The target is UPF0260 protein ENM98_02175, from Pseudomonadota.

Target sequence: MTDQSDKSPFWEVKRLSEMSPTEWESLCDGCAKCCLQKLEDLDGAVYYTDLACHLLDADCCQCTDYQNRQQRVPSCVMLTPEDVDRFDWLPPTCSYRRIAEGRGLPAWHPLITGDATSTRSSGFSVQGRALVLAQPLDSSTDVDWEAHLVDWPLEESA

Starting nanobody, numbered sequentially along the chain: QVQLQESGGGSVQAGGSLTLSCAASGYTFSNYTMGWFRQAPGKENEGVAAISPSGRRTTYADSVKGRFTISRDNAKDTVYLRMNSLKPEDTAIYYCASKPFLIDYEGRKIYWGQGTQVTVSS

Predicted structure:
């Protein structure tokens, strides 16, 4: 029989709460948009800046200290399956939001392409567009956040 | 402790003007979006106006646009609502509201004042 060719990808058959930690982490497309500072006004509308967490390597779109990110940046949000009500602030291209909304993974996702760089090479990451803060957010008190508002993190297209 | 204290409410005849003030304390005022909400008897709370931390972005409910002006003075930690051409429909309790501009899960909370009554008579 065809036991090794039966391909039901876990993201098509499992709920987010049913995924293993390895499966959960592999869903991340590596876009690094979640490392951009976000703003919210009184009516709950979410806006993005192009200013990123000081720990982000914006060229490879990776946290420079992922294992200790919560210790280094206490405000860093680690998404869990139980955070479904928080998904409304994620970019529409984020895998966790797409899966929660039943939209599957896009064709450029590394799990689809087999290429770890495909998010960046397809233009869906922060690469070339993010400005990394020199200091932790708590020390960045003189930043003119409103001057850094951008629309591209919330766009469905590259 | 974050505290918001409204003032300037009162009674006025239709067509008149009032200016509401809201003094803020207990936090860094310039990091917060400020706004005014109102609640008339038997109605839901509605947003009236909001102003960004720098004052560069303002929004208004359609029902007050052109008649109301929101402004802020970051040196005095105060937000204002200037209300012109008042109508009986503007009668409500007006609440000052404050929200951190940056999303930080600890900072998504809205802080509210106690409210000030505005009554517009025919």
């Amino acid at each position: 029989m065809t036991d090794q060719s039966d391909k039901s990808p876990f993201w098509e058959v499992k709920r987010l709460s049913e995924m293993s930690p390895t499966e959960w982490e592999s869903l991340c497309d590596g876009c690094a948009k979640c490392c951009l500072q976000k703003l919210e006004d009184l009516d709950g509308a979410v806006y993005y800046t192009d200013l990123a967490c000081h720990l982000l390597d914006a060229d490879c779109c990776q946290c420079t200290d992922y294992q200790n990110r919560q210790q280094r940046v206490p405000s860093c949000v680690m998404l869990t399956p139980e955070d479904v009500d928080r998904f409304d602030w994620l970019p529409p291209t984020c895998s966790y939001r797409r899966i929660a909304e039943g939209r599957g993974l896009p064709a450029w996702h590394p799990l689809i392409t087999g290429d770890a760089t495909s998010t960046r090479s397809s233009g869906f990451s922060v690469q070339g567009r993010a400005l990394v803060l020199a200091q932790p957010l708590d020390s960045s008190t003189d930043v003119d956040w409103e001057a850094h508002l951008v629309d591209w993190p919330l766009e469905e297209s590259a | 402790q974050v505290q918001l204290q409204e003032s300037g409410g009162g009674s006025v005849q239709a067509g008149g003007s009032l200016t509401l003030s809201c003094a803020a304390s207990g936090y860094t005022f310039s990091n917060y979006t400020m706004g005014w909400f109102r609640q008339a008897p038997g109605k839901e709370n509605e947003g009236v106006a909001a102003i960004s931390p720098s004052g560069r972005r303002t929004t208004y409910a359609d029902s007050v646009k052109g008649r109301f002006t929101i402004s802020r003075d970051n040196a005095k930690d105060t937000v204002y609502l200037r209300m012109n051409s008042l109508k009986p429909e503007d009668t409500a309790i007006y609440y000052c509201a404050s929200k951190p501009f940056l999303i930080d899960y600890e900072g998504r909370k809205i802080y509210w004042g106690q409210g000030t009554q505005v009554t517009v008579s025919s």

Every structure and outcome here is a computational prediction, and none comes from an experiment.

In the first design, R57→S + I110→T, the interaction with the target is predicted to weaken. The binder's R57, in CDR2, loses its salt bridge to target D41, and serine only grazes target E146. In CDR3, threonine gives up most of isoleucine's hydrophobic contact with target L42. Either loss could be responsible, and the starting sequence remains the parent.

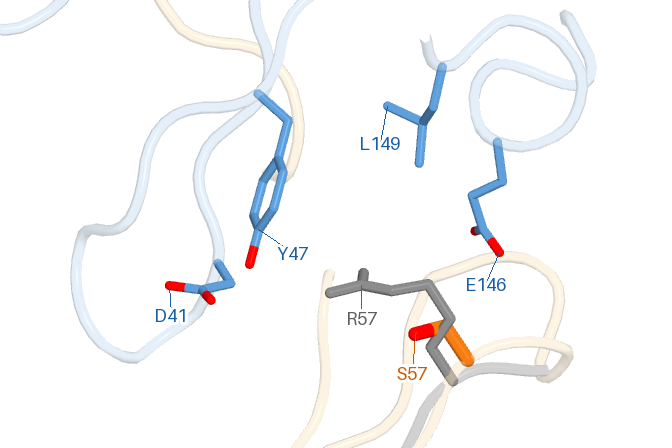
R57→S near target D41, E146 and L149, with the old side chain gray, the new one orange and target residues blue. Dashes in these pictures mark polar contacts in a single prediction; the description keeps to bonds found in a majority of the models.

My guess from the modelling is that S54→N + F101→L leaves binding about unchanged. Asparagine in CDR2 drops the serine's hydrogen bonds to target E146. Leucine in CDR3 also loses touch with E146, but still rests against target L39 and W145 and keeps the backbone-to-backbone hydrogen bond with target E40. That main-chain pairing may matter more than the ring. The parent stays.

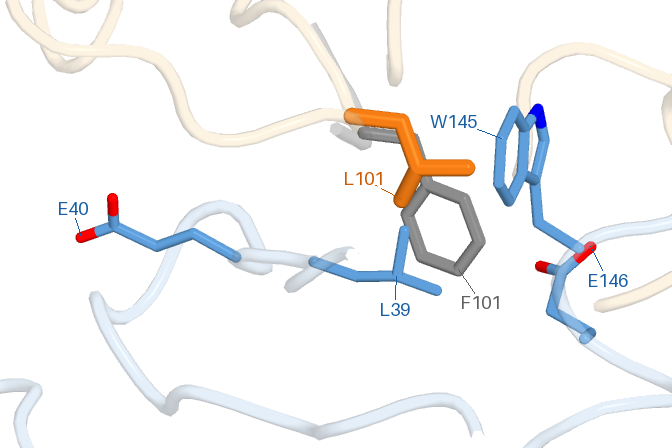
F101→L beside target L39, E40, W145 and E146.

P100→A + F101→Y renders the binder more potent in the prediction. Alanine, like proline, hardly reaches target E40. Tyrosine keeps the backbone bond to E40 and the contacts with target L39 and E146, but leaves W145. Nearby, binder I103 gains target W89 while other CDR3 contacts fade. Removing proline may let the loop settle differently, though the contacts offer no clear explanation. Both mutations enter the new parent.

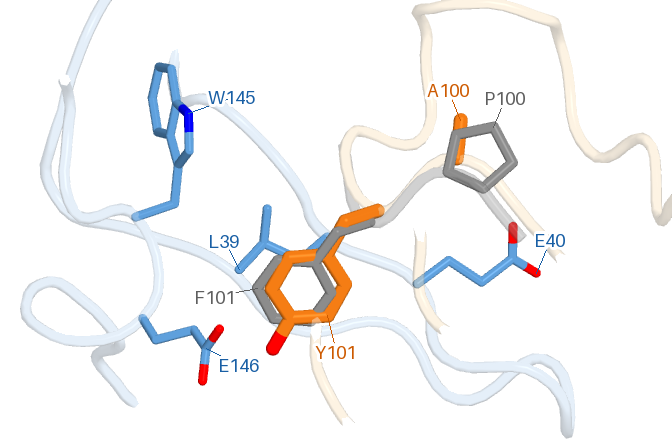
P100→A + F101→Y with target L39, E40, W145 and E146.

For P53→N + R56→Y, the computed verdict is detrimental. Position 53 makes only glancing contact either way. Binder R56, however, trades a salt bridge with target D144 for a ring lying against target E146, and binder S54 loses its backbone bond to E146. This acidic patch probably suits arginine better, although losing proline could also loosen CDR2. Neither mutation is kept.

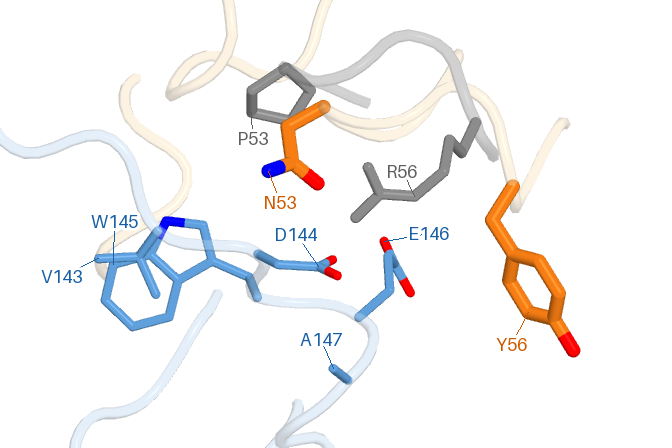
P53→N + R56→Y along target residues V143 to A147.

Introducing T33→V is predicted to raise binding. This CDR1 position sits against target L42 before and after. Valine has nearly the shape of threonine, with a methyl in place of the hydroxyl, so it likely makes a better neighbor for leucine. Binder Y101 also gains contact with target E40. The design becomes the parent.

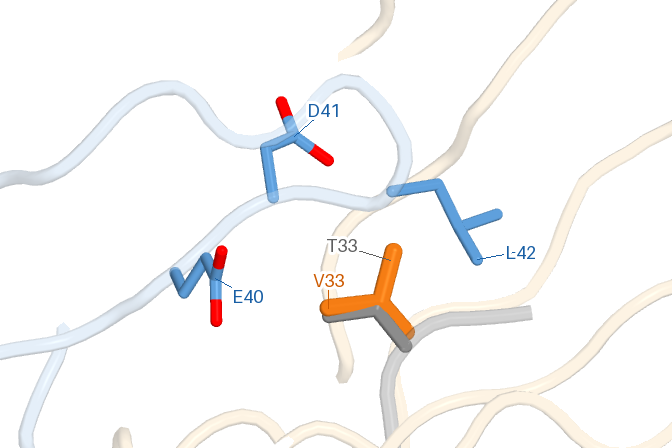
T33→V next to target E40, D41 and L42.

In the S54→Y design, the modelled interaction is weakened. The binder's backbone still bonds to target E146, but the serine's side-chain bond is gone. Since the earlier design with asparagine tolerated losing that bond, the bulk of the ring may be the greater problem. Serine stays.

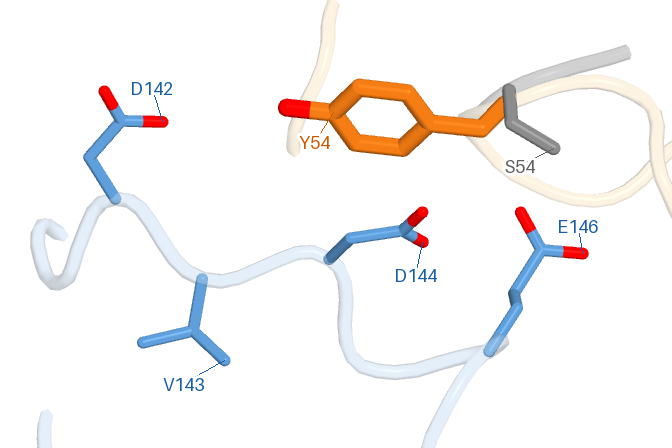
S54→Y near target D142, D144 and E146.

I expect A50→Y to leave binding much as it is. Alanine in CDR2 only brushes target L42, whereas tyrosine spreads across target D41, L42 and D43. Meanwhile, binder N31 and Y105 lose their contacts with target S139. The gains and losses may cancel, and the parent is unchanged.

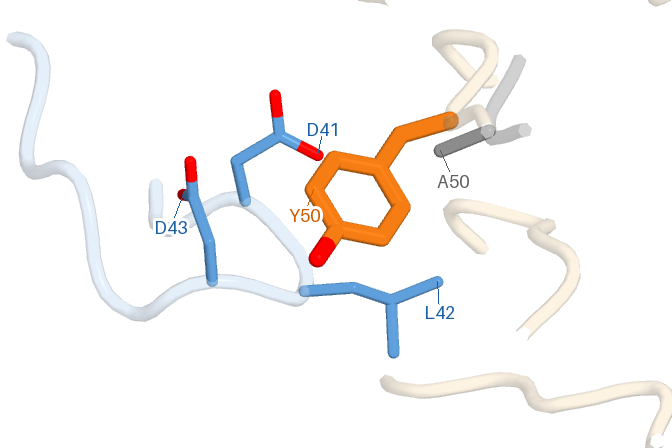
A50→Y against target D41, L42 and D43.

I103→L + E106→Y makes for a more potent predicted binder. Leucine keeps the backbone pairing with target K38 and the contacts with K38 and E40, while letting go of V46 and W89. Binder E106 has no steady partner, but tyrosine lies against target V77 and hydrogen-bonds to the backbone of M78. Binder Y105 also leaves target S139 and picks up V77 and W89.

CDR3 appears to settle onto this hydrophobic patch, and removing a negative charge may help near an acidic target. The effects cannot be separated, and both mutations go into the new parent.

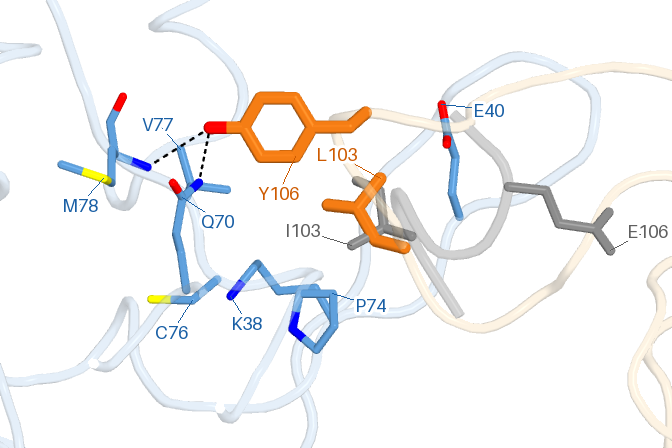
I103→L + E106→Y with target K38, E40, V77 and M78.

The modelled verdict on Y101→T is inconsequential. Threonine gives up the ring's packing against target L39, E40 and E146, yet keeps the backbone bond to E40, and binder Y105 gains a hydrogen bond to target K38. As with leucine here, the main chain seems to do the essential work. The parent keeps tyrosine.

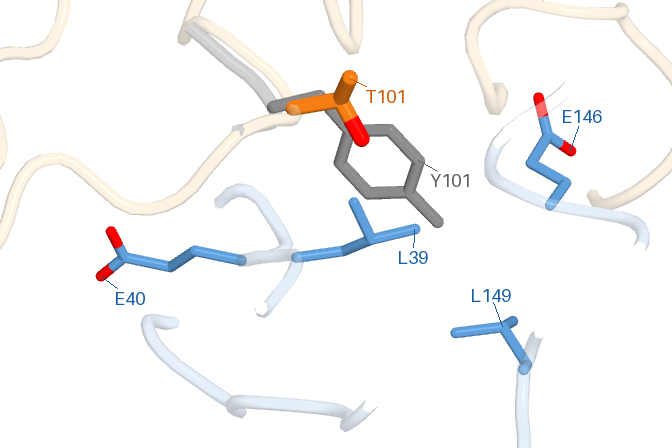
Y101→T near target L39, E40 and E146.

Introducing R57→H + A97→L sharply lowers predicted binding. In this parent, binder R57 lies along target L149, and histidine contacts E146 instead. Binder A97, at the base of CDR3, touches target L42, but the larger leucine mostly loses that contact. It may not fit there, or the loss of arginine's reach and charge may be to blame. The pair is dropped.

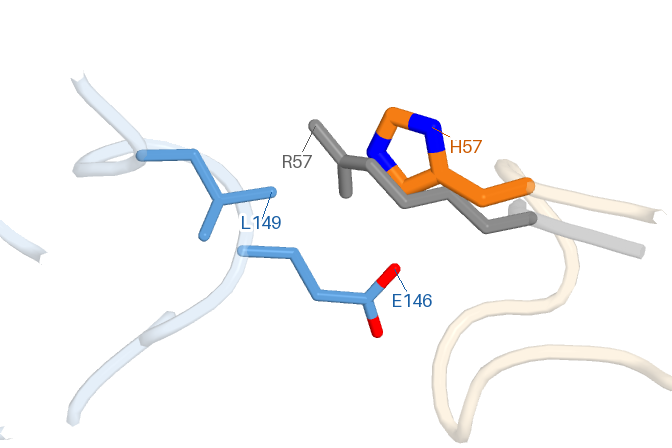
R57→H beside target E146 and L149.

In the S52→H + S54→K design, the computed interaction is greatly weakened. Both binder serines hydrogen-bond to target E146 in the parent. Histidine keeps a bond to E146 and adds target D41, while lysine forms a salt bridge with target D142. However, position 54 loses its bonds to E146, and binder Y106 loses its bond to target M78. Larger residues may disturb the fit more than their new contacts repay. The serines remain.

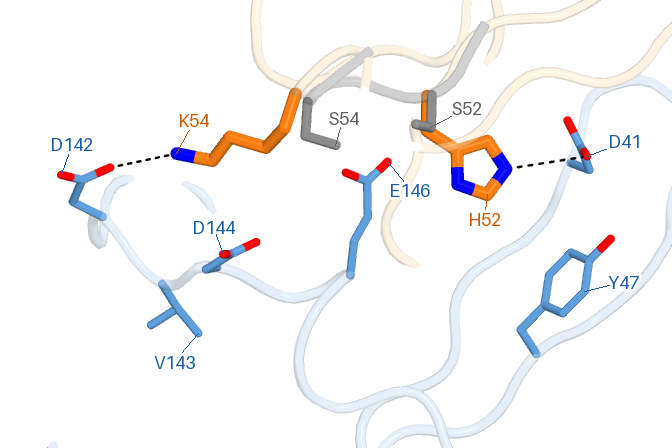
S52→H + S54→K among target D41, D142, D144 and E146.

My prediction is that Y105→G + R108→W weakens binding severely. In the parent, binder Y105 nestles among target V77, D83, R86 and W89, hydrogen-bonding to D83 and R86, while binder R108 forms a salt bridge with target E40. The variant cannot be placed reliably on the target, so its contacts are unknown. Glycine may leave CDR3 too flexible, or tryptophan may crowd it. The parent stands.

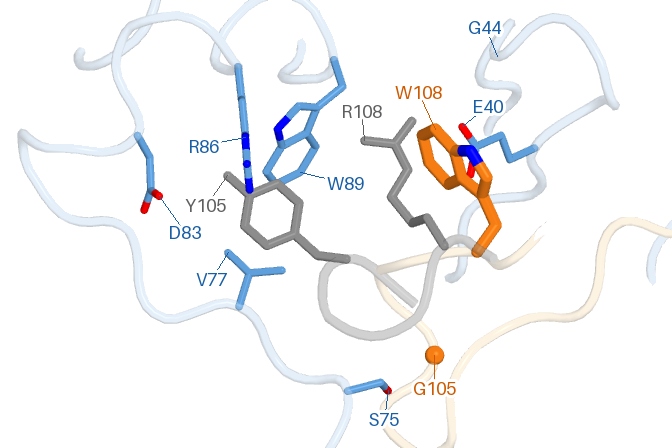
Y105→G + R108→W laid onto the parent's pose, near target E40, V77, D83, R86 and W89.

K99→R + R108→I renders the binder less potent in the model. Arginine at CDR3 position 99 preserves lysine's salt bridge with target E40 and its contact with L42, but not its hydrogen bond to the backbone of D41. Isoleucine cannot replace the salt bridge from binder R108 to E40. Less positive charge around E40 or a poorer fit at 99 could explain the drop, and neither mutation is kept.

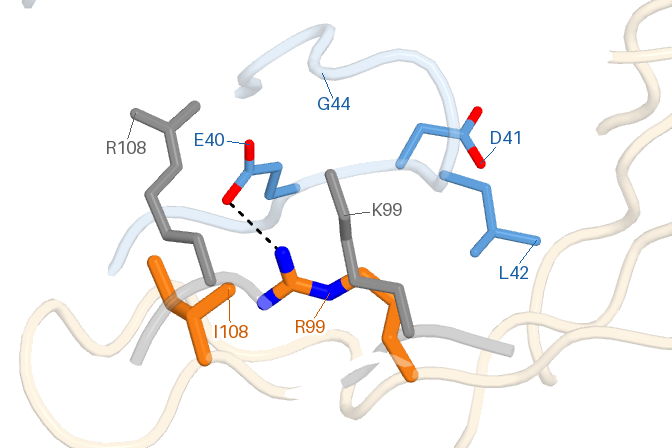
K99→R + R108→I around target E40, D41 and L42.

For V33→K + P53→F, the predicted verdict is strongly detrimental. Binder V33 rests on target L42 in the parent, and binder P53 just skims target E146. The variant yields no trustworthy arrangement of the complex. A long, charged lysine is plausibly a poor partner for leucine, though phenylalanine could also disrupt CDR2. The parent is retained.

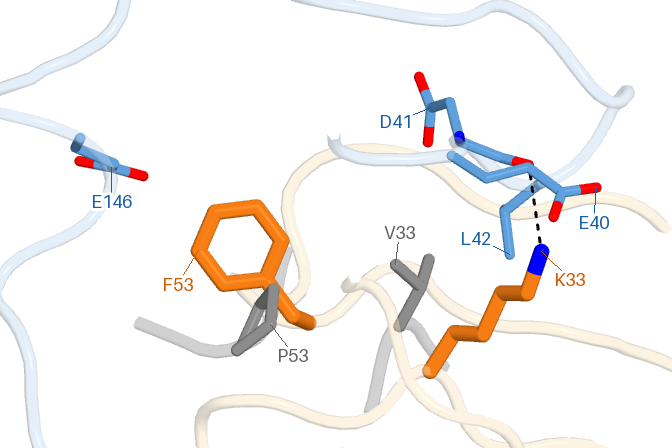
V33→K + P53→F near target L42 and E146.

Introducing L103→Q + Y106→A should leave predicted binding roughly intact. Glutamine preserves the backbone pairing with target K38, touches V46 and adds a backbone hydrogen bond involving Q37. Alanine abandons target V77 and M78, and binder R108 loses its salt bridge to target E40. Either glutamine compensates or the ring at 106 matters less than its contacts suggest. The parent does not change.

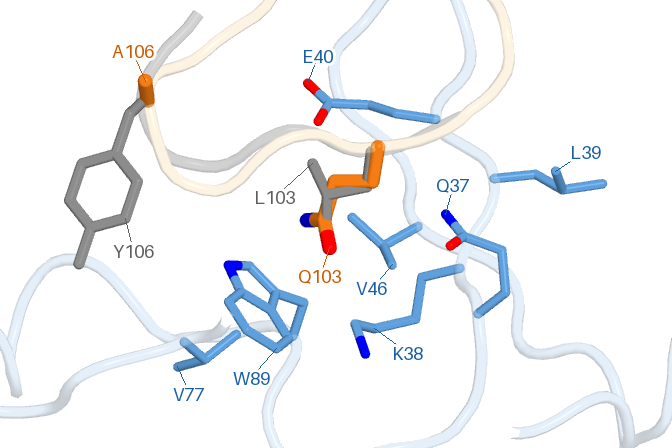
L103→Q + Y106→A with target Q37, K38, V46 and V77.

In the R108→K design, the modelled interaction is essentially preserved. Lysine makes no steady contact, so the salt bridge to target E40 disappears, while binder L103 gains target W89. That bridge looks dispensable, perhaps because binder K99 still pairs with E40 and the overall charge is the same. Arginine stays.

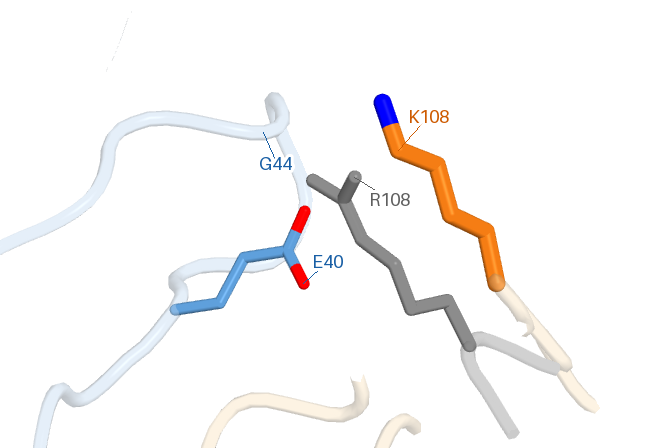
R108→K near target E40 and G44.

I expect Y105→N to leave binding about the same. Asparagine loses tyrosine's hydrogen bonds to target D83 and R86, but keeps contact with V77 and W89, reaches F87 and hydrogen-bonds to W89. A smaller polar residue can apparently use this patch in its own way. The parent keeps tyrosine.

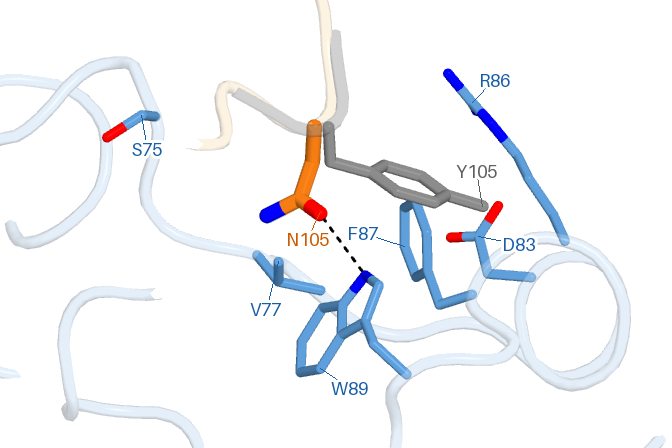
Y105→N among target V77, D83, R86, F87 and W89.

The best design overall therefore carries T33→V + P100→A + F101→Y + I103→L + E106→Y. It is predicted to bind far better than the starting nanobody, with moderate confidence in the modelled interface.

Final sequence: QVQLQESGGGSVQAGGSLTLSCAASGYTFSNYVMGWFRQAPGKENEGVAAISPSGRRTTYADSVKGRFTISRDNAKDTVYLRMNSLKPEDTAIYYCASKAYLLDYYGRKIYWGQGTQVTVSS

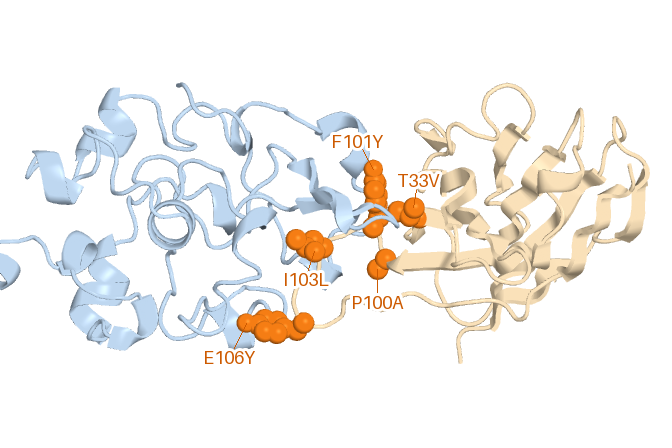
The final complex, with the target pale blue, the binder pale orange and the changed side chains as orange spheres.

The predictions favor a binder whose CDR3 runs along the target's K38–E40 strand, with positions 101 and 103 pairing backbone to backbone. Those bonds persist through varied side chains, so the loop's shape seems more important than any one residue there. Further along, Y105 and Y106 meet the target's V77, M78 and W89 region. Tyrosines suit it, although designs with asparagine at 105, or alanine at 106 alongside glutamine at 103, do about as well.

Target L42 favors compact nonpolar neighbors: valine at binder position 33 and alanine at 97, beside framework F37. The acidic residues favor lysine at binder position 99 for target E40 and arginine at 56 for D144, with small polar residues at 52 and 54 facing E146. Binder R57 is worth keeping, while R108 can become lysine.

The predictions discourage bulky residues at 52 and 54. They also count against designs that put charge at 33, enlarge 97, pair glycine at 105 with tryptophan at 108, or strip positive charge from CDR2 and CDR3, though these warnings all come from paired mutations.